Substitutions in a minibinder against a DUF5615 family PIN-like protein

The target is a bacterial DUF5615 family PIN-like protein: MGEPIRFYFDHHVPAAVADGLRRRGIDVLTSTEAGRSRARDLDLVRLSRDEGRVIVTFDEDFLVLAGEVEDHAGIVYCPATKYGIGQLIHALFLVHGVLDVVDMRNHVEFL

The starting binder is: MSLEERLERIIKIIRKAADNKEFADRMISVVEAVFEDILNDPDDDDDDDEDNDIIIMELLEKFVKKRIERWKKREQQ

A model of the two together, with the target as the first chain:
Amino acid sequence: MGEPIRFYFDHHVPAAVADGLRRRGIDVLTSTEAGRSRARDLDLVRLSRDEGRVIVTFDEDFLVLAGEVEDHAGIVYCPATKYGIGQLIHALFLVHGVLDVVDMRNHVEFL
Amino acid sequence: MSLEERLERIIKIIRKAADNKEFADRMISVVEAVFEDILNDPDDDDDDDEDNDIIIMELLEKFVKKRIERWKKREQQ
């Protein structure tokens, strides 16, 4: 197994999801905690790439950006209404357990 | 199908698809750890646990298949 995924949450993702993953030992940084809640989506893709973090987002605009940038560290996309908080925690726990940094490089995982 | 039957199916997929015993054993260990977390989650706050758990097990199967495929590409076996 390769290097474990570290997540970067878009500001729309509930803080409770970050808390649940952190209780499970998973490294999560939120855009609010990073002081980037007002940053443009492209800036977030580039910053997350440079930090080696996989973006978790409800925003389809990141899918467009993933197709336009030369390189990104990975994106997990989920429709905002598809999962409740507990379901999303478990889905991201599964992503972390099954996929690694190499799997996610330049990849979009649809939940 | 029960959650345990779904787990057994995923393990069978890994064993059939992986020619490398070390990789298969590692992947099965990860799958079992994830499964135990699903069953024992104190943070799980829902009224319909079976439907939630089934959805998560289907996602697990999907991700396992993707992981096996990428492993095969790296080994070029």

All structures and binding outcomes here come from computation rather than experiment.

1. When D37→N is introduced into the binder's second helix, the predicted complex is about as tight as before. Asparagine still rests against target F93 but gives up aspartate's salt bridge to target R24, which suggests that this charge is dispensable. The starting design remains the baseline.

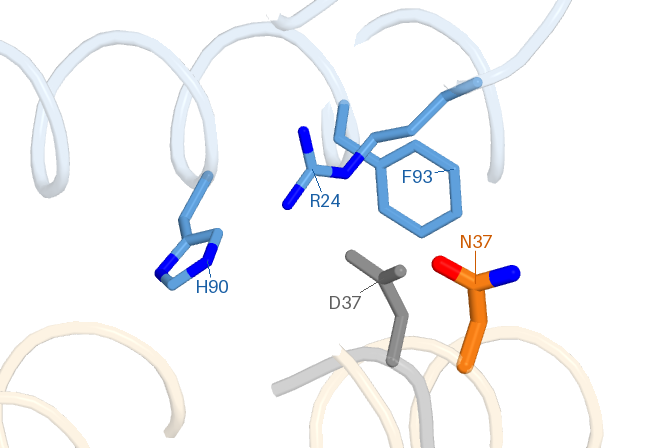
D37→N with target R24, H90 and F93, showing the old side chain in gray, the new in orange and target residues in blue. Only one of the repeated predictions is pictured each time, with dashes for its possible hydrogen bonds; the text follows the consensus of the predictions, so the two can differ.

2. Carrying L60→D in its third helix, the binder is predicted to interact far more weakly than the baseline. Leucine lies against target L94, whereas the variant cannot be placed reliably on the target. Burying a charge beside a hydrophobic residue is the likely cost.

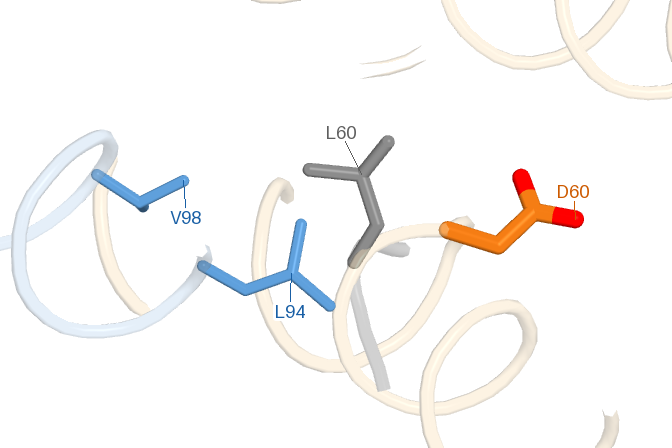
L60→D laid onto the earlier pose, with target L94 and V98.

3. R70→K is predicted to be binding-neutral. Lysine preserves the hydrogen bond to the backbone of target D103 and forms a salt bridge with its side chain, so either long, positive residue appears to serve. The baseline keeps arginine.

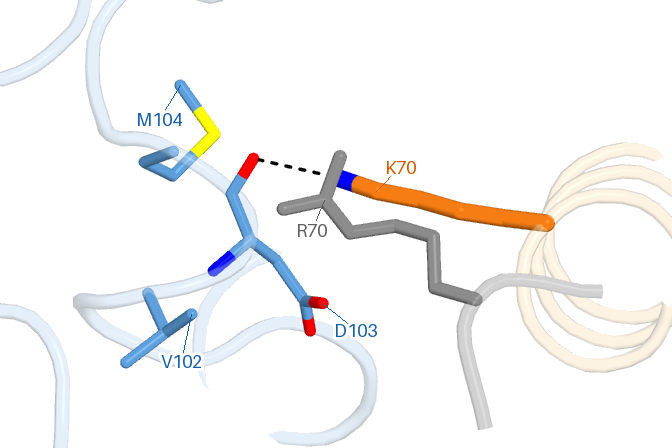
R70→K with target V102, D103 and M104.

4. There is reason to expect that D37→Y makes binding neither stronger nor weaker. Tyrosine loses the salt bridge to target R24 but lies against both R24 and F93, perhaps replacing some charge attraction with packing. It is not adopted.

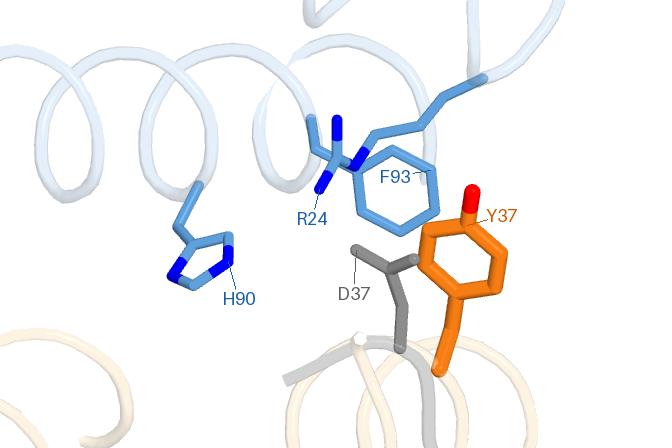
D37→Y with target R24, H90 and F93.

5. After M27→K/R67→L/R74→G, the binder is expected to hold on far more loosely than the baseline. Binder M27 has no stable contact, but R67 and R74 each pair with target D100 and D103. The variant has no dependable binding geometry. Losing both arginines is a plausible cause, although no substitution is isolated.

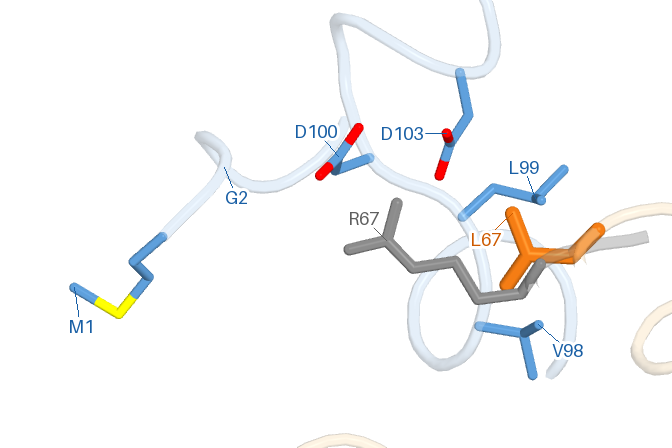
R67→L with target V98, L99, D100 and D103.

6. L59→K/R67→Q/R70→L is judged far worse for predicted binding. Binder L59 packs against target Y83, whereas lysine brings a like charge near target K82. Glutamine at 67 still touches target V98 but loses the salt bridges, and leucine at 70 lets go of target D103. Repulsion and lost attraction may add up.

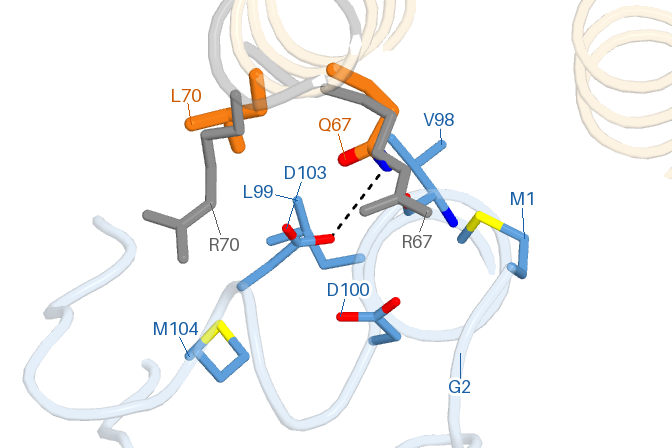
R67→Q/R70→L with target V98, D100 and D103.

7. When F63→K/K66→N/R67→I is introduced, the modelled complex is about as tight as the baseline, which stands. Binder positions 66 and 67 lose their salt bridges, and 63 loses much of its hydrophobic contact. In possible compensation, the new lysine pairs with target E109 and hydrogen-bonds to the F110 backbone, while isoleucine covers target V98 and L99.

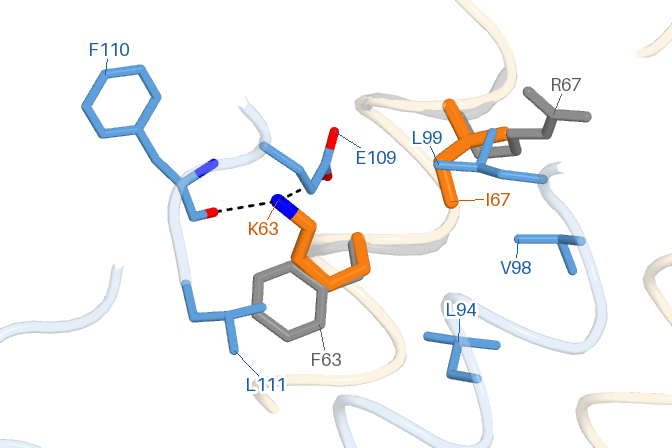
F63→K/R67→I with target V98, L99, E109 and F110, the old binder laid onto the new pose.

8. Carrying L60→W, the binder forms a far weaker predicted interaction than the baseline. Leucine's contact with target L94 gives way to an uncertain placement of the whole binder. Tryptophan is hydrophobic too, so its bulk is the probable difficulty.

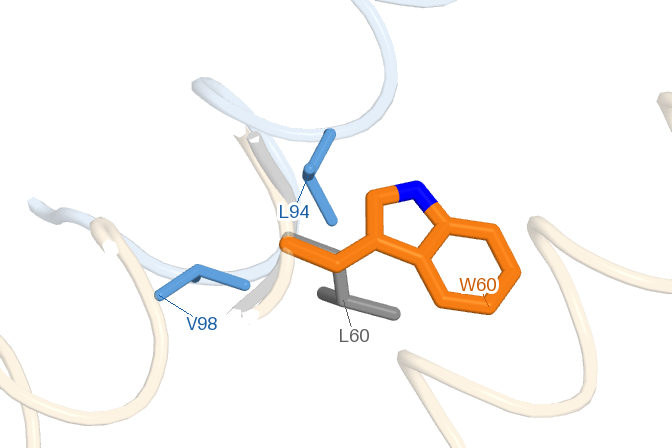
L60→W with target L94 and V98.

9. I55→N/L59→V/R70→Y is a predicted loss for binding. Binder position 55 only grazes the target before and after, and valine retains the contact with target Y83. Tyrosine leaves target D103 to hydrogen-bond with H107, while binder F63 shifts from target L111 to L99. These contacts single out no cause.

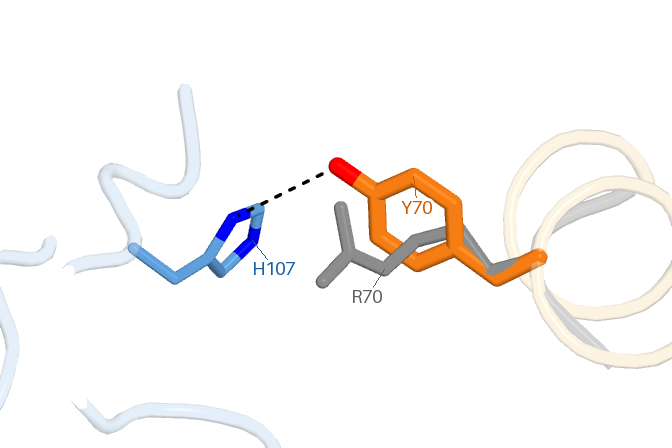
R70→Y with target H107, the old binder laid onto the new pose.

10. There is reason to expect that V34→A/L60→M/F63→V makes binding stronger. Alanine only brushes target F93 and L94, where valine packed, and methionine maintains contact with L94. The new valine at 63 touches just target V98 and L99, a smaller patch than phenylalanine covered. Elsewhere, binder D37, I56 and L59 gain contacts with target H90, Y83 and L94, respectively. Smaller side chains may let the helices settle differently, and this variant becomes the baseline.

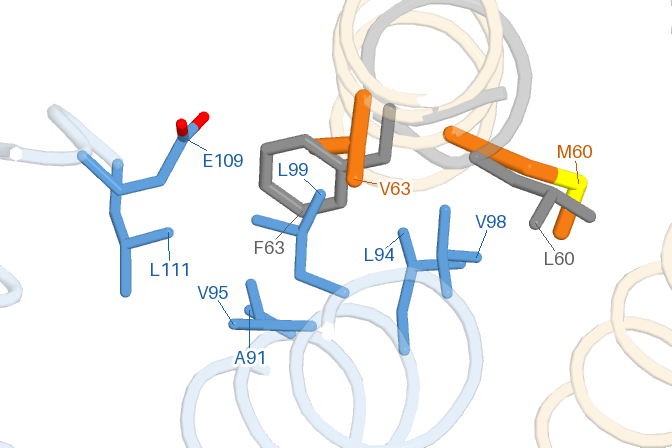
L60→M/F63→V with target L94, V95, V98 and L99.

11. After V63→L, the binder is predicted to hold on more tightly than the baseline. Leucine keeps target V98 and L99 and also reaches L94, V95 and E109. Its extra carbon probably fills this largely hydrophobic patch better. The gain belongs to a single substitution, which is carried forward.

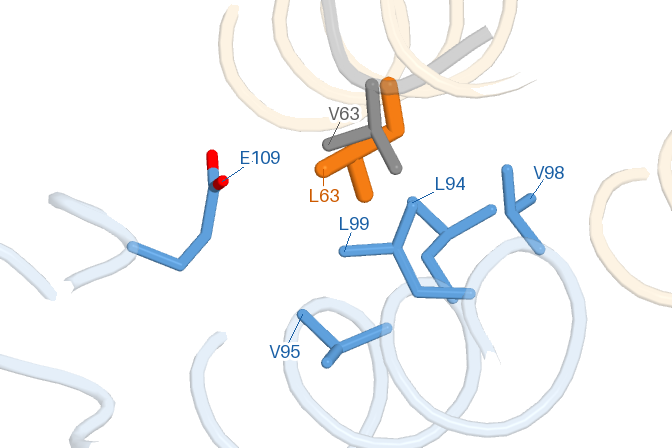
V63→L with target L94, V95, V98, L99 and E109.

12. For D43→Y, the prediction is no real difference. This binder loop position trades salt bridges with target R23 and R24 for a hydrogen bond to R23 and packing against target I89. The exchange appears even, and the baseline retains aspartate.

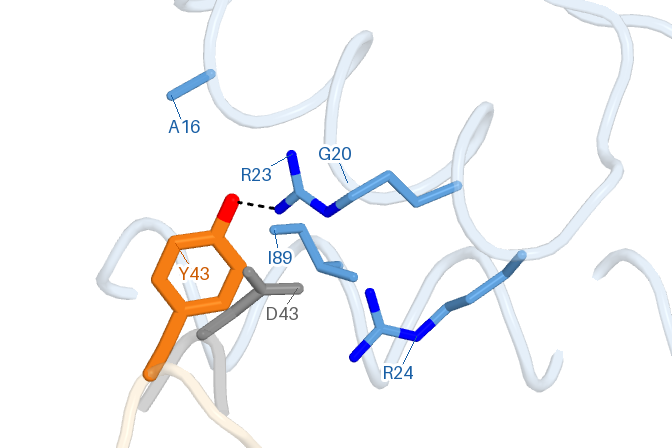
D43→Y with target R23, R24 and I89.

13. When I54→M/I56→V/R70→L is introduced, computed binding is essentially unchanged. Binder position 54 makes no lasting contact either way. Valine loses target A91 but keeps Y83, Q87 and H90, and leucine rests against target D103 as arginine does. The substitutions seem tolerated but are not kept.

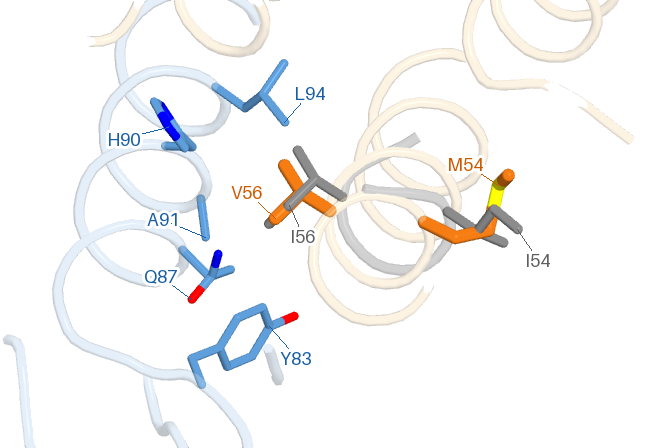
I54→M/I56→V with target Y83, Q87, H90 and A91.

14. Carrying D37→R, the binder has a weaker predicted interaction than the baseline. Contact with target F93 survives, but the hydrogen bond to target H90 disappears and a positive charge now faces target R24. Since uncharged replacements were tolerated on the starting design, repulsion is a likelier explanation than the missing salt bridge alone.

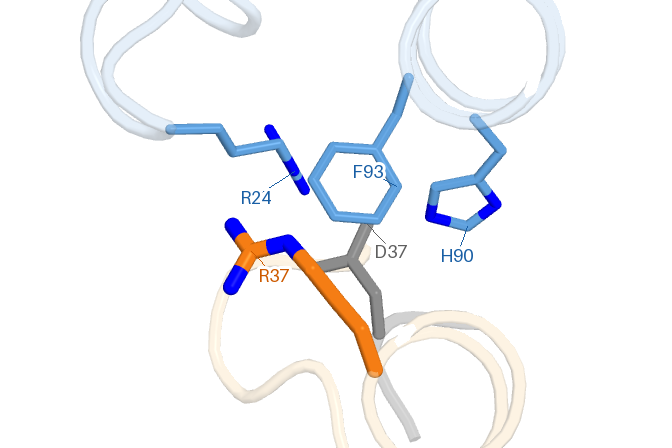
D37→R with target R24, H90 and F93.

15. V30→H/D41→Y/K66→N is a loss for modelled binding. Histidine keeps target G97 but loses V98. Tyrosine gives up the salt bridge to target R24, making only a backbone hydrogen bond with H90, and asparagine releases target H107 and E109. Any of these losses could contribute.

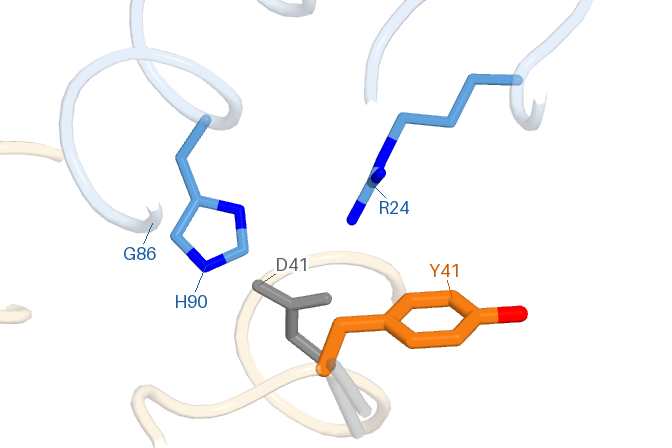
D41→Y with target R24, G86 and H90.

16. There is reason to expect that D41→Y/D44→L/M60→Y makes binding far weaker. The replaced loop aspartates take with them a salt bridge to target R24 and hydrogen bonds to H90, although leucine finds target I89. Tyrosine at 60 contacts target H90 and L94, but binder A34 and L59 lose their hold on L94. The ring may crowd its neighbours, compounding the loop's losses.

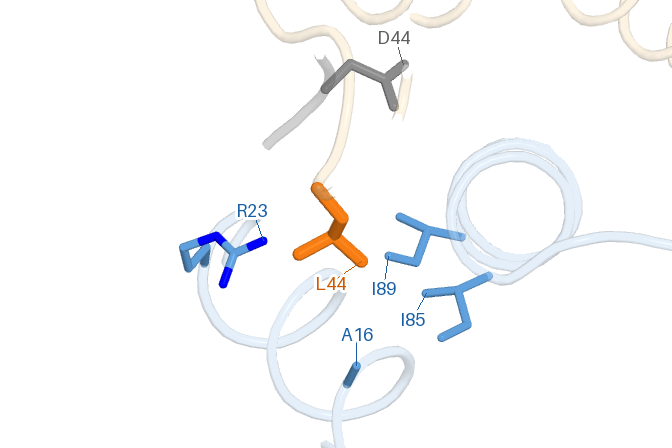
D44→L with target A16, R23, I85 and I89, the old binder laid onto the new pose.

17. After I14→L/R26→H/R67→K, the binder is expected to grip more tightly than the baseline. Binder position 14 has no regular target contact, and 26 touches target M1 either way. Lysine keeps target V98 and D103 and adds a salt bridge to D100, while losing arginine's contact with L99 and hydrogen bond to the V98 backbone. Binder N52 regains its hydrogen bond to target Q87. Better charge pairing may help, but credit cannot be divided, and all three substitutions enter the baseline.

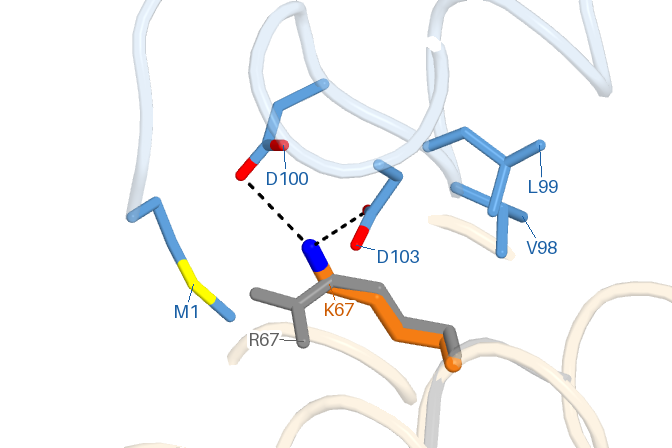
R67→K with target V98, L99, D100 and D103.

18. For I56→V/K62→R/W71→F, the computed verdict is little difference. Valine again loses target A91. Arginine keeps the hydrogen bond to the target F110 backbone but loses the E109 salt bridge and approaches positive target K82. Binder position 71 stays out of steady contact. The contacts do not explain why these losses cost so little, and the baseline stands.

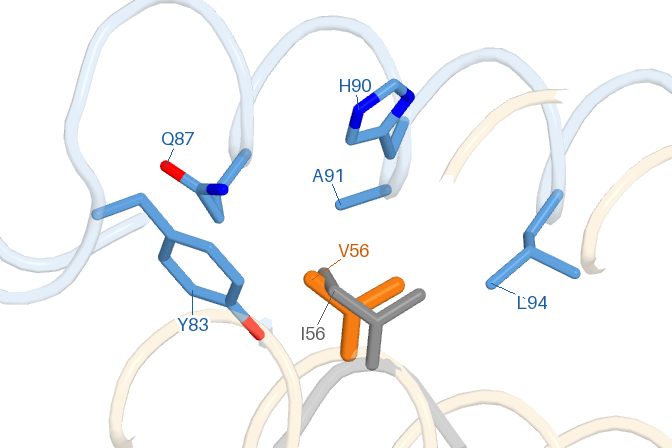
I56→V with target Y83, Q87, H90 and A91.

The best design carries I14→L/R26→H/V34→A/L60→M/F63→L/R67→K and is predicted to bind far better than the start, with a confidently modelled interface: MSLEERLERIIKILRKAADNKEFADHMISVVEAAFEDILNDPDDDDDDDEDNDIIIMELMEKLVKKKIERWKKREQQ

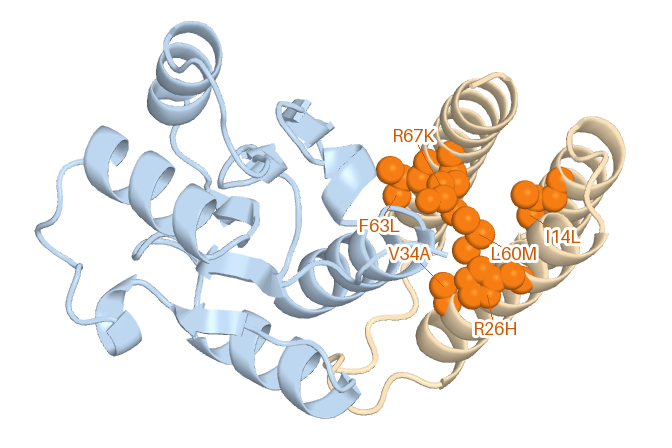
The final complex, with the target pale blue, the binder pale orange and side chains that differ from the start as orange spheres.

The predictions favor medium-sized hydrophobic side chains at binder positions 56, 59, 60 and 63, covering the target surface from Y83 to L99. Leucine outperforms valine at 63. Position 60 suits leucine or methionine, while aspartate and tryptophan fare very poorly, as does a combination containing tyrosine. Alanine suffices at 34 alongside the changes at 60 and 63.

Around this core, the predictions favor complementary charges. Binder D37, D41 and D43 face target R24 and nearby R23 or H90. Positions 37 and 43 tolerate the uncharged residues tried, but arginine at 37 is best avoided, and both combinations replacing D41 fare worse. Binder K62 and K66 pair with target E109, and K67 and R74 with target D100 and D103, while position 70 is more permissive. Combinations that remove the positive charges at both 67 and 74, or remove those at 67 and 70 while placing lysine at 59 near target K82, are strongly disfavored.